The starting design was a 78-residue minibinder that laid two helices against its target, a DUF1844 domain-containing protein from unclassified Acidobacteriota.

Target sequence: MSLLTSAMFQMGLAARPGEPPPPPDLVAAQETIDLLLVLQEKTKGNLTKEEEEILNGGLYELRMAFVELNRRMGRPVR

Starting binder: SALLRYLIRALKASMKSMKKKLKKLDEEEEEVEKSGDDSEEAIKAIRFGMKEIRKLLRLDHRMVKVLKEELAEEEANS

The two are predicted to dock like this:
Amino acid sequence: MSLLTSAMFQMGLAARPGEPPPPPDLVAAQETIDLLLVLQEKTKGNLTKEEEEILNGGLYELRMAFVELNRRMGRPVR
Amino acid sequence: SALLRYLIRALKASMKSMKKKLKKLDEEEEEVEKSGDDSEEAIKAIRFGMKEIRKLLRLDHRMVKVLKEELAEEEANS
């Protein structure tokens, strides 16, 4: 499973056929997104245009989905 | 660098998982074709899934190459 797809599963935005989506795990999703951000920085300038679009677009969608899901779940203030 | 080695390992595990899925989809496509059913939508869905996996695999492969070069440079300069 790709790291992009893993983050979607961790946020409950994807499910395997015939299975309910798992409960959201925002801590794991944030960790996977952080890994992708490091990968994006370390590979900057070394990807083809198509590859860069896949990584940047996927990461943008994940970060936007994370913000929306985190807002909707109303994370408790410590 | 422990971080670069960790990222390369994560990407290689991701690639192995995706290659496994790709092989299963290829076998599934063959079985649908062999059954002689006019399952045009099933074949289209399988091919779409394989196409998406190949895009992610190319990205992961490129990122592994970049990170390995970066790791080699760090070790040569240490």
């Amino acid at each position: 499973m790709s790291l992009l797809t893993s983050a979607m599963f961790q946020m409950g935005l994807a499910a395997r056929p015939g299975e309910p989506p798992p409960p959201p795990d925002l801590v794991a999703a944030q960790e996977t997104i952080d890994l992708l951000l490091v990968l994006q920085e370390k590979t900057k300038g070394n990807l083809t245009k198509e590859e860069e679009e896949i990584l940047n677009g996927g990461l943008y969608e994940l970060r936007m989905a994370f913000v929306e899901l985190n807002r909707r779940m109303g994370r408790p203030v410590r | 660098s422990a971080l670069l080695r960790y990222l390369i390992r994560a990407l290689k595990a991701s690639m192995k998982s995706m290659k496994k899925k790709l092989k299963k989809l290829d076998e599934e496509e063959e079985e649908v074709e062999k059954s002689g059913d006019d399952s045009e939508e099933a074949i289209k869905a399988i091919r779409f899934g394989m196409k998406e996996i190949r895009k992610l695999l190319r990205l992961d492969h490129r990122m592994v190459k970049v990170l390995k070069e970066e790791l080699a440079e760090e070790e040569a300069n240490s």

The binder's first helix set Tyr6, Leu7 and Leu11 against target Leu35 and Leu39, while its Ser14 and Ser17 hydrogen-bonded to the backbone of target Met1. On the second helix, Leu59 nestled among target Leu47, Glu51, Ile54 and Leu55. Binder Arg58, Arg62 and Glu70 formed salt bridges with target Glu50, Glu51 and Lys42, respectively.

All structures here were predicted, and every verdict on binding came from scoring their interfaces, not from measurement. Each mutant carried swaps in the best binder so far, called the template.

## Mutant 1: Leu59 and Met63

Leucine 59 went to phenylalanine and methionine 63 to asparagine. The leucine had occupied the pocket around target Ile54, and the methionine had touched target Leu39 and Thr43. The mutant was predicted to bind worse, and had no reliable placement. Crowding by the ring or loss of methionine's nonpolar surface could have been responsible.

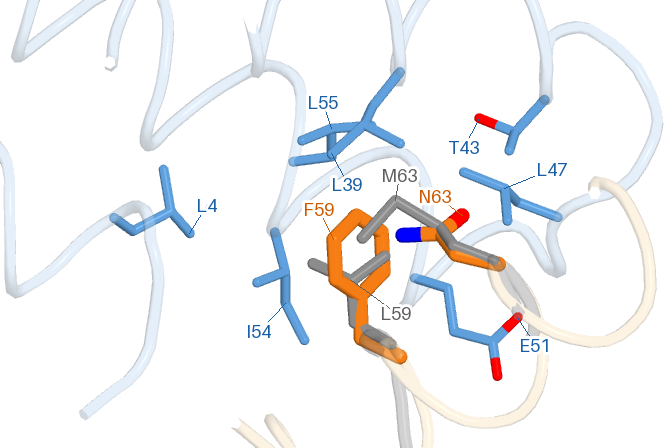
Leucine 59 to phenylalanine and methionine 63 to asparagine, overlaid on the template's pose near target Leu39, Thr43, Leu47 and Ile54, with old side chains gray, new ones orange and target residues blue. Throughout, dashed lines are the polar contacts of just the one model drawn; the text goes by what most predictions agree on, which may be fewer bonds.

## Mutant 2: Ser14 and Glu70

Serine 14 to asparagine and glutamate 70 to tryptophan altered the partners of target Met1 and Lys42. This pair came out behind in the prediction, its pose uncertain. Tryptophan cannot make a salt bridge, though the larger residue at 14 may also have mattered.

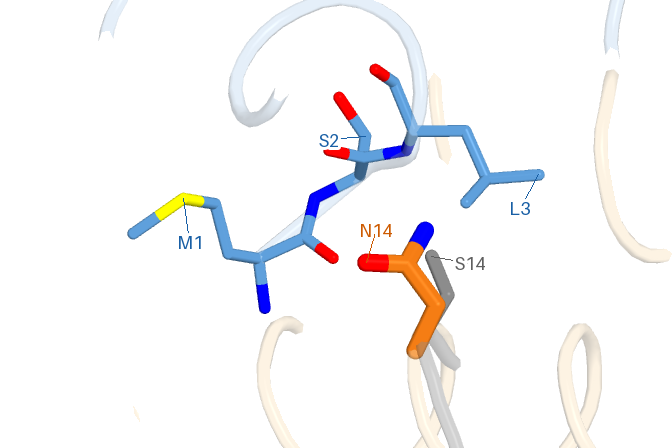
Serine 14 to asparagine, overlaid on the template's pose beside target Met1, Ser2 and Leu3.

## Mutant 3: Ser14 and Arg58

Serine 14, bonded to target Met1, and arginine 58, paired with target Glu50, both became histidine. The result was inferior by the score and could not be placed with confidence. Shorter and mostly uncharged, histidine was probably a poor substitute for arginine, but neither swap was tested alone.

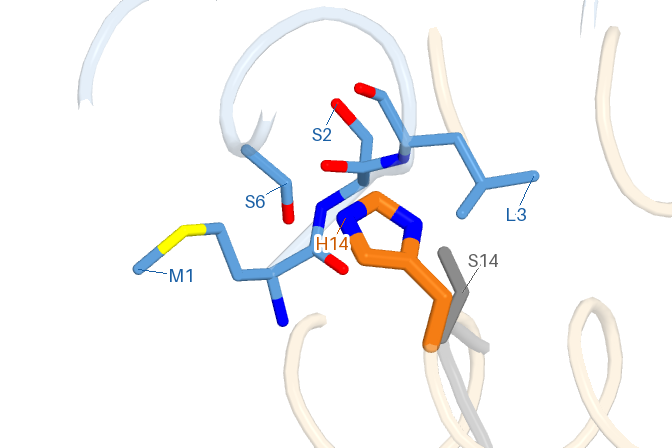
Serine 14 to histidine, overlaid on the template's pose near target Met1, Ser2, Leu3 and Ser6.

## Mutant 4: Ser14 and Ser35

Serine 14 to alanine changed the same partner of target Met1, and serine 35 to glutamate changed a residue outside the interface. The prediction put this mutant behind, without a dependable pose. Alanine lacks the hydrogen-bonding hydroxyl, but the loss could not be assigned to either swap.

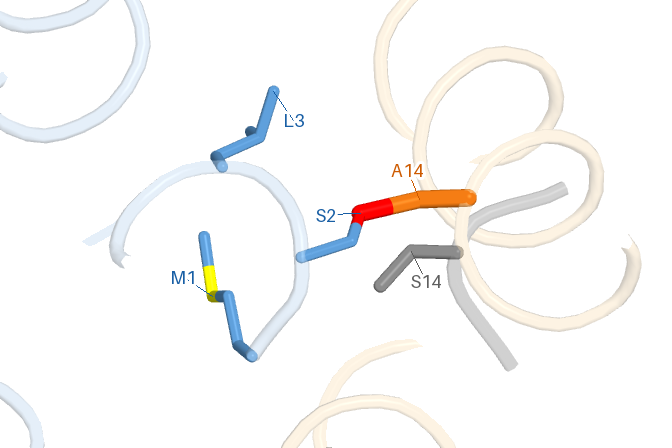
Serine 14 to alanine, with target Met1, Ser2 and Leu3.

## Mutant 5: Leu11 and Glu70

Leucine 11, resting on target Leu39, went to valine, and glutamate 70, paired with target Lys42, to lysine. Predicted binding was worse, and no clear arrangement emerged. Valine may have fallen short of its partner, or the two lysines may have repelled each other.

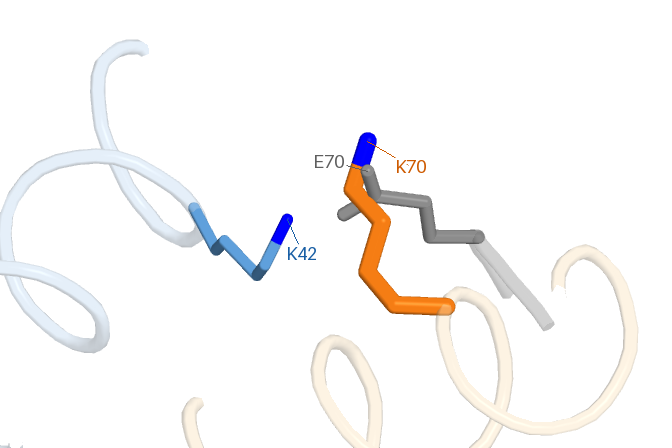
Glutamate 70 to lysine, with target Lys42.

## Mutant 6: Leu56

Leucine 56, which only grazed target Ser2, Leu4 and Ile54, was changed to histidine. The mutant came out far ahead in the prediction and replaced the starting design as the template. His56 settled against target Ser2 and Ile54, and binder Met18 gained contact with target Met1. The flat, partly polar ring probably suited a spot between a hydroxyl and a hydrocarbon, helping to steady the target's N-terminus.

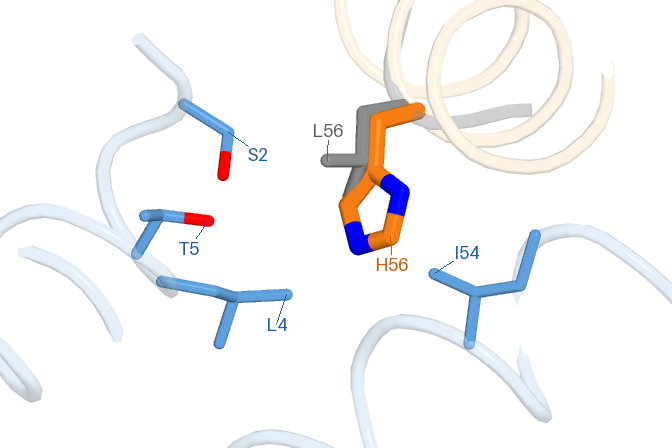
Leucine 56 to histidine, with target Ser2, Leu4, Thr5 and Ile54.

## Mutant 7: Leu3 and Val66

Leucine 3 to glutamine came with valine 66 to tyrosine. The leucine had brushed target Val38 and Lys42, while the valine sat against target Thr43 and Asn46. By the score this was far inferior, and its pose was unresolved. Tyrosine may have been too large for the site, although the glutamine could have contributed.

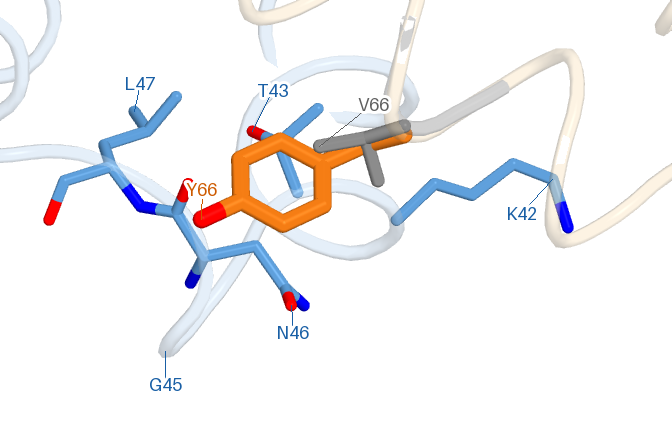
Valine 66 to tyrosine, overlaid on the template's pose near target Lys42, Thr43 and Asn46.

## Mutant 8: Glu70

Glutamate 70, which in this template only skimmed target Lys42, was shortened to aspartate. Predicted binding was about the same, and the swap was not kept. Aspartate retained both the charge and the glancing contact, suggesting that exact length mattered little here.

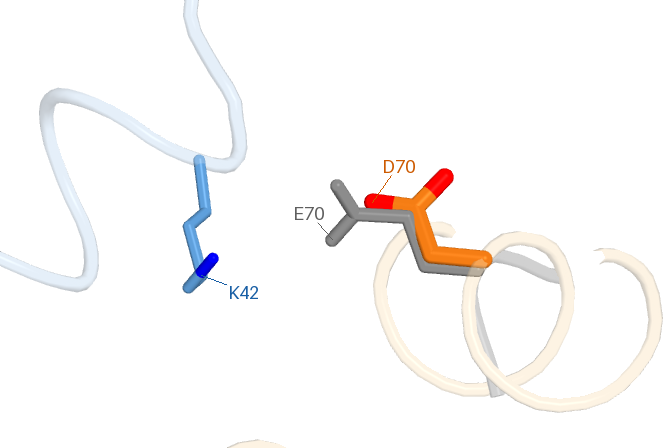
Glutamate 70 to aspartate, with target Lys42.

## Mutant 9: Tyr6 and Leu59

Tyrosine 6, lying on target Leu35, became methionine, and leucine 59, in the pocket by target Ile54, became lysine. The mutant was predicted to bind far worse and lacked a trustworthy pose. A charge in that largely nonpolar pocket was one plausible cause, and the missing aromatic ring another.

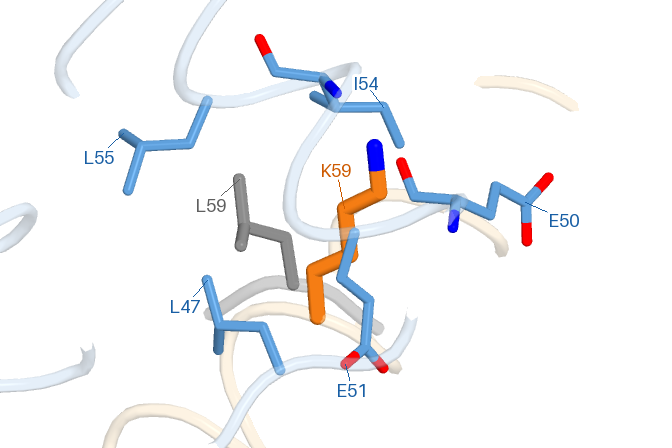
Leucine 59 to lysine in the double mutant, overlaid on the template's pose near target Leu47, Glu51, Ile54 and Leu55.

## Mutant 10: Leu59

Leucine 59 to lysine was next made alone, at the contact with target Leu47, Glu51, Ile54 and Leu55. It fell far behind in the prediction, again with no settled placement, so this swap sufficed for a large loss. Target Glu51 apparently could not compensate for burying a charge among hydrophobic side chains.

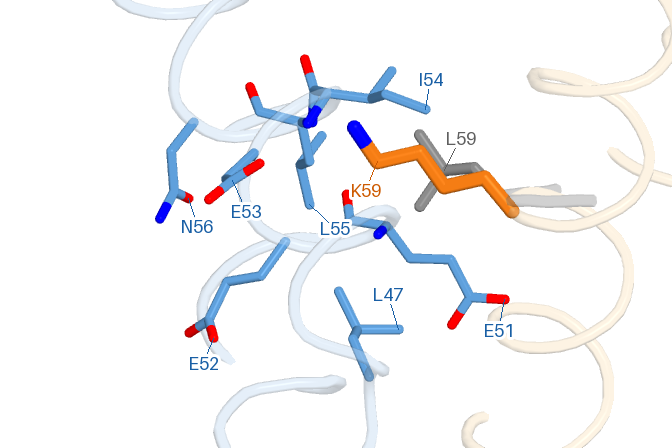
Leucine 59 to lysine alone, overlaid on the template's pose near target Leu47, Glu51, Ile54 and Leu55.

## Mutant 11: Leu67 and Glu70

Leucine 67 went to histidine and glutamate 70 to aspartate; the first had leaned on target Lys42 and the second just reached it. The pair was far inferior by the score, with an uncertain pose. Since aspartate alone had been neutral, histidine was the likely cause, perhaps because leucine better matched the lysine's hydrocarbon stem.

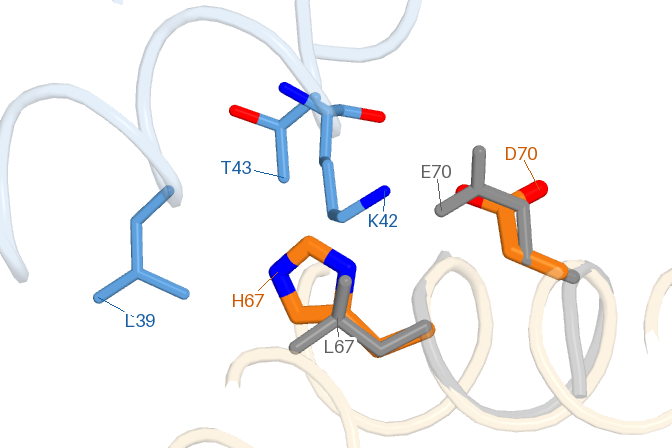
Leucine 67 to histidine and glutamate 70 to aspartate, overlaid on the template's pose near target Leu39, Lys42 and Thr43.

## Mutant 12: Val66

Valine 66 to alanine trimmed the side chain touching target Thr43 and Asn46. Binding was predicted to be far worse, and the binder found no definite seat. Alanine probably left a gap. Together with the tyrosine mutant, this suggested a site sensitive to size.

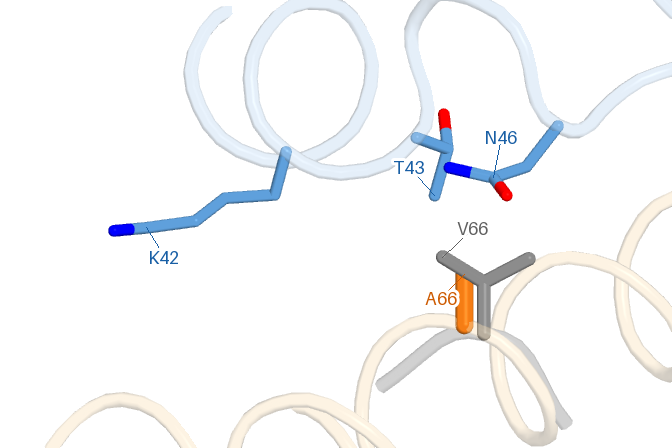
Valine 66 to alanine, with target Lys42, Thr43 and Asn46.

## Mutant 13: Lys20 and Lys21

Lysine 20 became arginine and lysine 21 became glutamate; neither lysine had consistently touched the target. The mutant was superior by the score, and both swaps entered the template. Glu21 lay against target Met1 and hydrogen-bonded to its backbone, while Arg20 stayed out of the interface. A carboxylate suits a chain's amino end, making Glu21 the likelier contributor, though it was not tested separately.

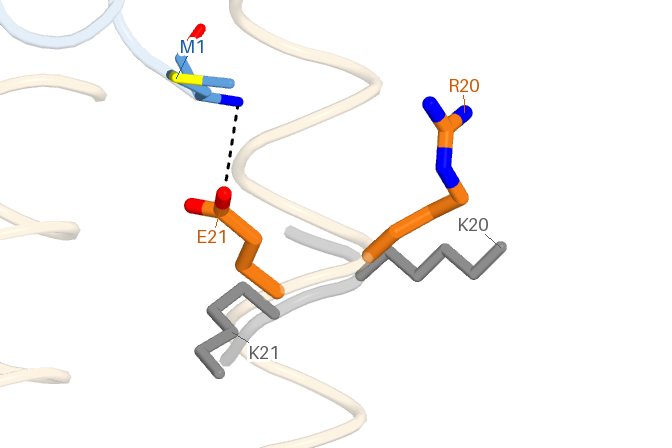
Lysine 21 to glutamate and lysine 20 to arginine, with target Met1.

## Mutant 14: Ser14 and Asp60

Serine 14, bonded to the backbone of target Met1, went to alanine, and aspartate 60, which had no regular target partner, to histidine. This came out ahead in the prediction and became the template. Ala14 now met target Leu3, and His60 lay against target Ser2 and Leu3, hydrogen-bonding to the latter's backbone. Binder His56 also gained a hydrogen bond to target Ser2.

These contacts presumably outweighed the lost serine bond. Alanine 14 had also appeared in the inferior mutant 4, so its value may have depended on its neighbors, or His60 may have supplied the gain.

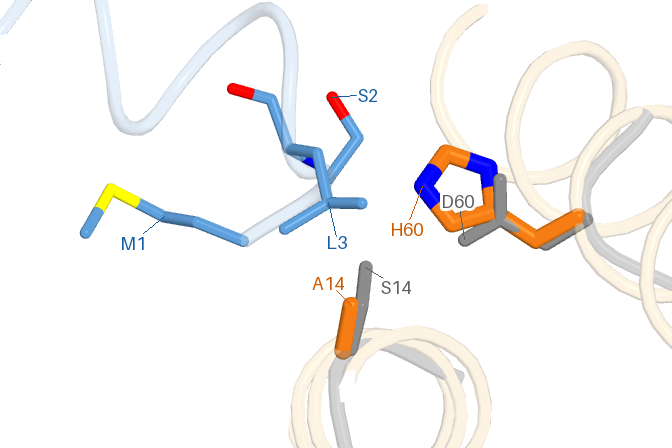
Serine 14 to alanine and aspartate 60 to histidine, with target Met1, Ser2 and Leu3.

## Mutant 15: Ala45 and Gly49

Alanine 45 to glycine and glycine 49 to asparagine changed the second helix outside the interface. The mutant finished about level by the score and was not retained. Neither new residue engaged the target, which probably explained the tie.

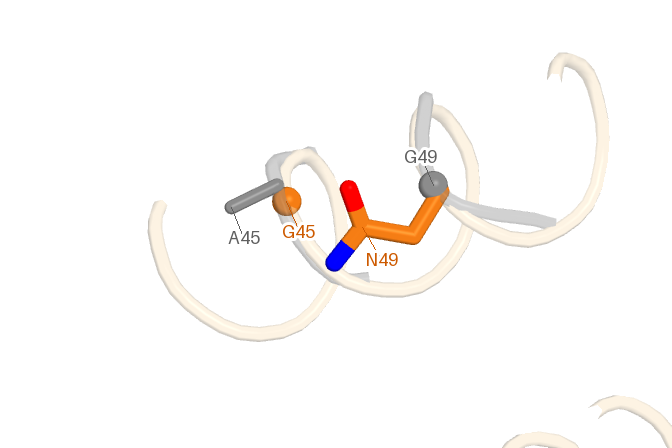
Alanine 45 to glycine and glycine 49 to asparagine, with no target residue near enough to draw.

## Mutant 16: Tyr6 and Ala10

Tyrosine 6, on target Leu35, became phenylalanine, and alanine 10, in faint contact with target Leu3 and Leu35, became glutamate. The prediction hardly moved, and the template stood. Both new residues rested on target Leu35. The tyrosine hydroxyl seemed dispensable, and the added contact brought no evident gain.

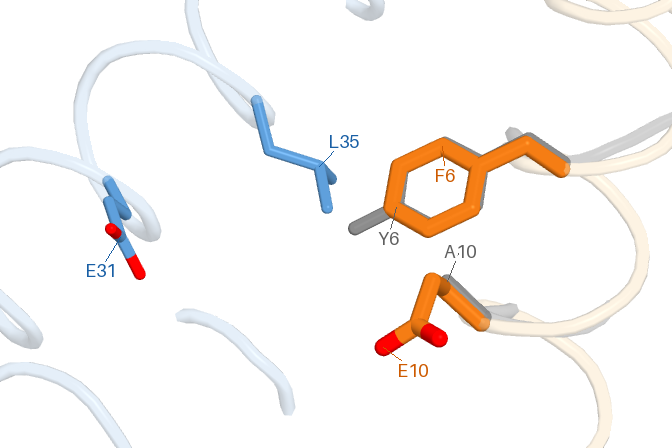
Alanine 10 to glutamate and tyrosine 6 to phenylalanine, with target Glu31 and Leu35.

## Mutant 17: Met18 and Lys55

Methionine 18, against target Met1 and Ser2, went to tyrosine, and lysine 55, against target Ile54, to tryptophan. The mutant came out far behind in the prediction, with no convincing pose. Either bulky ring may have failed to fit where a flexible chain had lain.

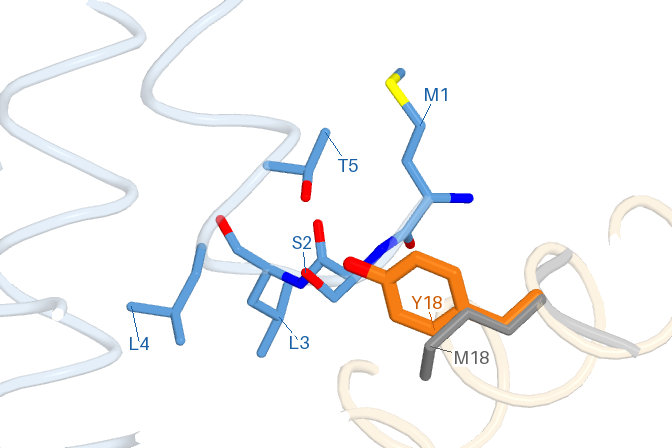
Methionine 18 to tyrosine, overlaid on the template's pose beside target Met1 through Thr5.

## Mutant 18: Glu41

Glutamate 41, which had no lasting contact with the target, became glycine. The score was essentially unchanged, and the swap was left behind. Glycine can loosen a helix, but this far from the target any such effect went unseen.

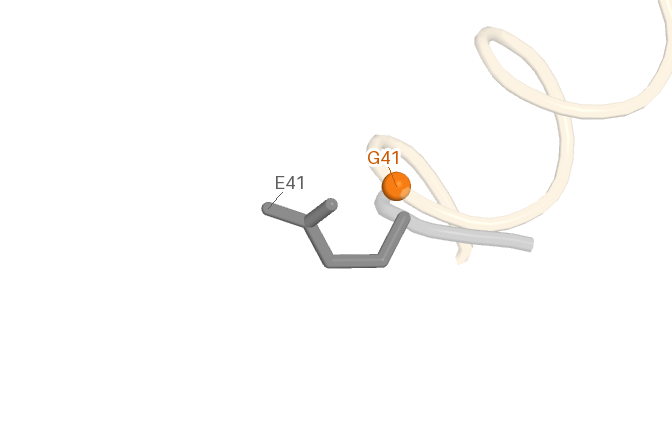
Glutamate 41 to glycine, with no target residue within drawing range.

## Mutant 19: Glu33 and Val64

Glutamate 33 to isoleucine and valine 64 to threonine changed a noncontacting residue on each helix. This mutant was predicted to bind about as well as the template, which was kept. Both positions remained out of contact, consistent with the result.

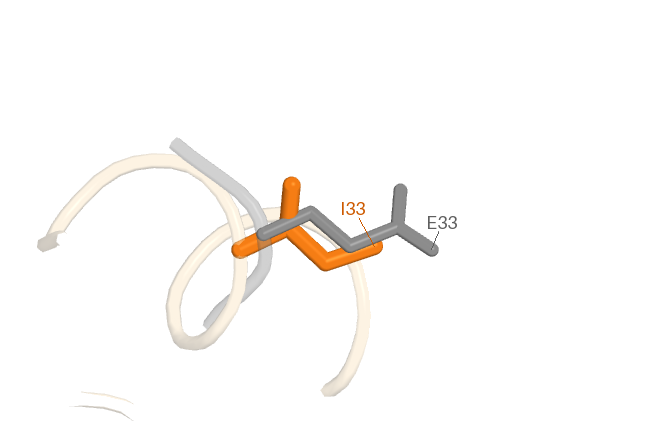
Glutamate 33 to isoleucine, with no target residue close enough to show.

## The final design and what the target wants

Mutant 14 was the best overall, far superior to the start by the score and with a confidently predicted interface. It carried leucine 56 to histidine, lysine 20 to arginine, lysine 21 to glutamate, serine 14 to alanine and aspartate 60 to histidine.

Final binder: SALLRYLIRALKAAMKSMKRELKKLDEEEEEVEKSGDDSEEAIKAIRFGMKEIRKHLRLHHRMVKVLKEELAEEEANS

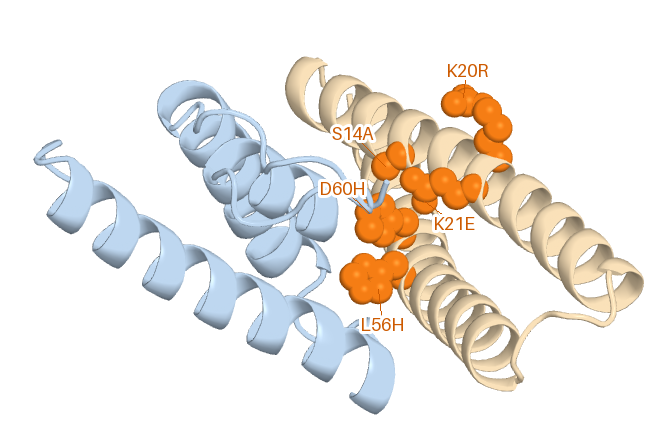
The final complex, with the target pale blue, the binder pale orange and side chains that differ from the start as orange spheres.

The predictions favored keeping a nonpolar core: binder Leu59 among target Leu47, Ile54 and Leu55, a valine-sized residue at 66 against target Thr43 and Asn46, and binder Leu67 along target Lys42. Binder Leu7, Leu11, Met63 and an aromatic ring at 6 covered target Leu35 and Leu39. Around these, arginines at 58 and 62 met target Glu50 and Glu51, and either acidic residue served at 70.

Every predicted gain came with new contacts at the target's N-terminus, Met1 to Leu3. Histidine at binder position 56 had the clearest support, while Glu21, His60 and Ala14 were favored within paired swaps, alongside the retained Ser17 and Met18. The predictions argued against lysine at 59, alanine at 66 and probably histidine at 67. Less certainly, because those swaps came in pairs, they disfavored large rings at 18, 55, 59 or 66 and losing the complementary charges at 58 and 70.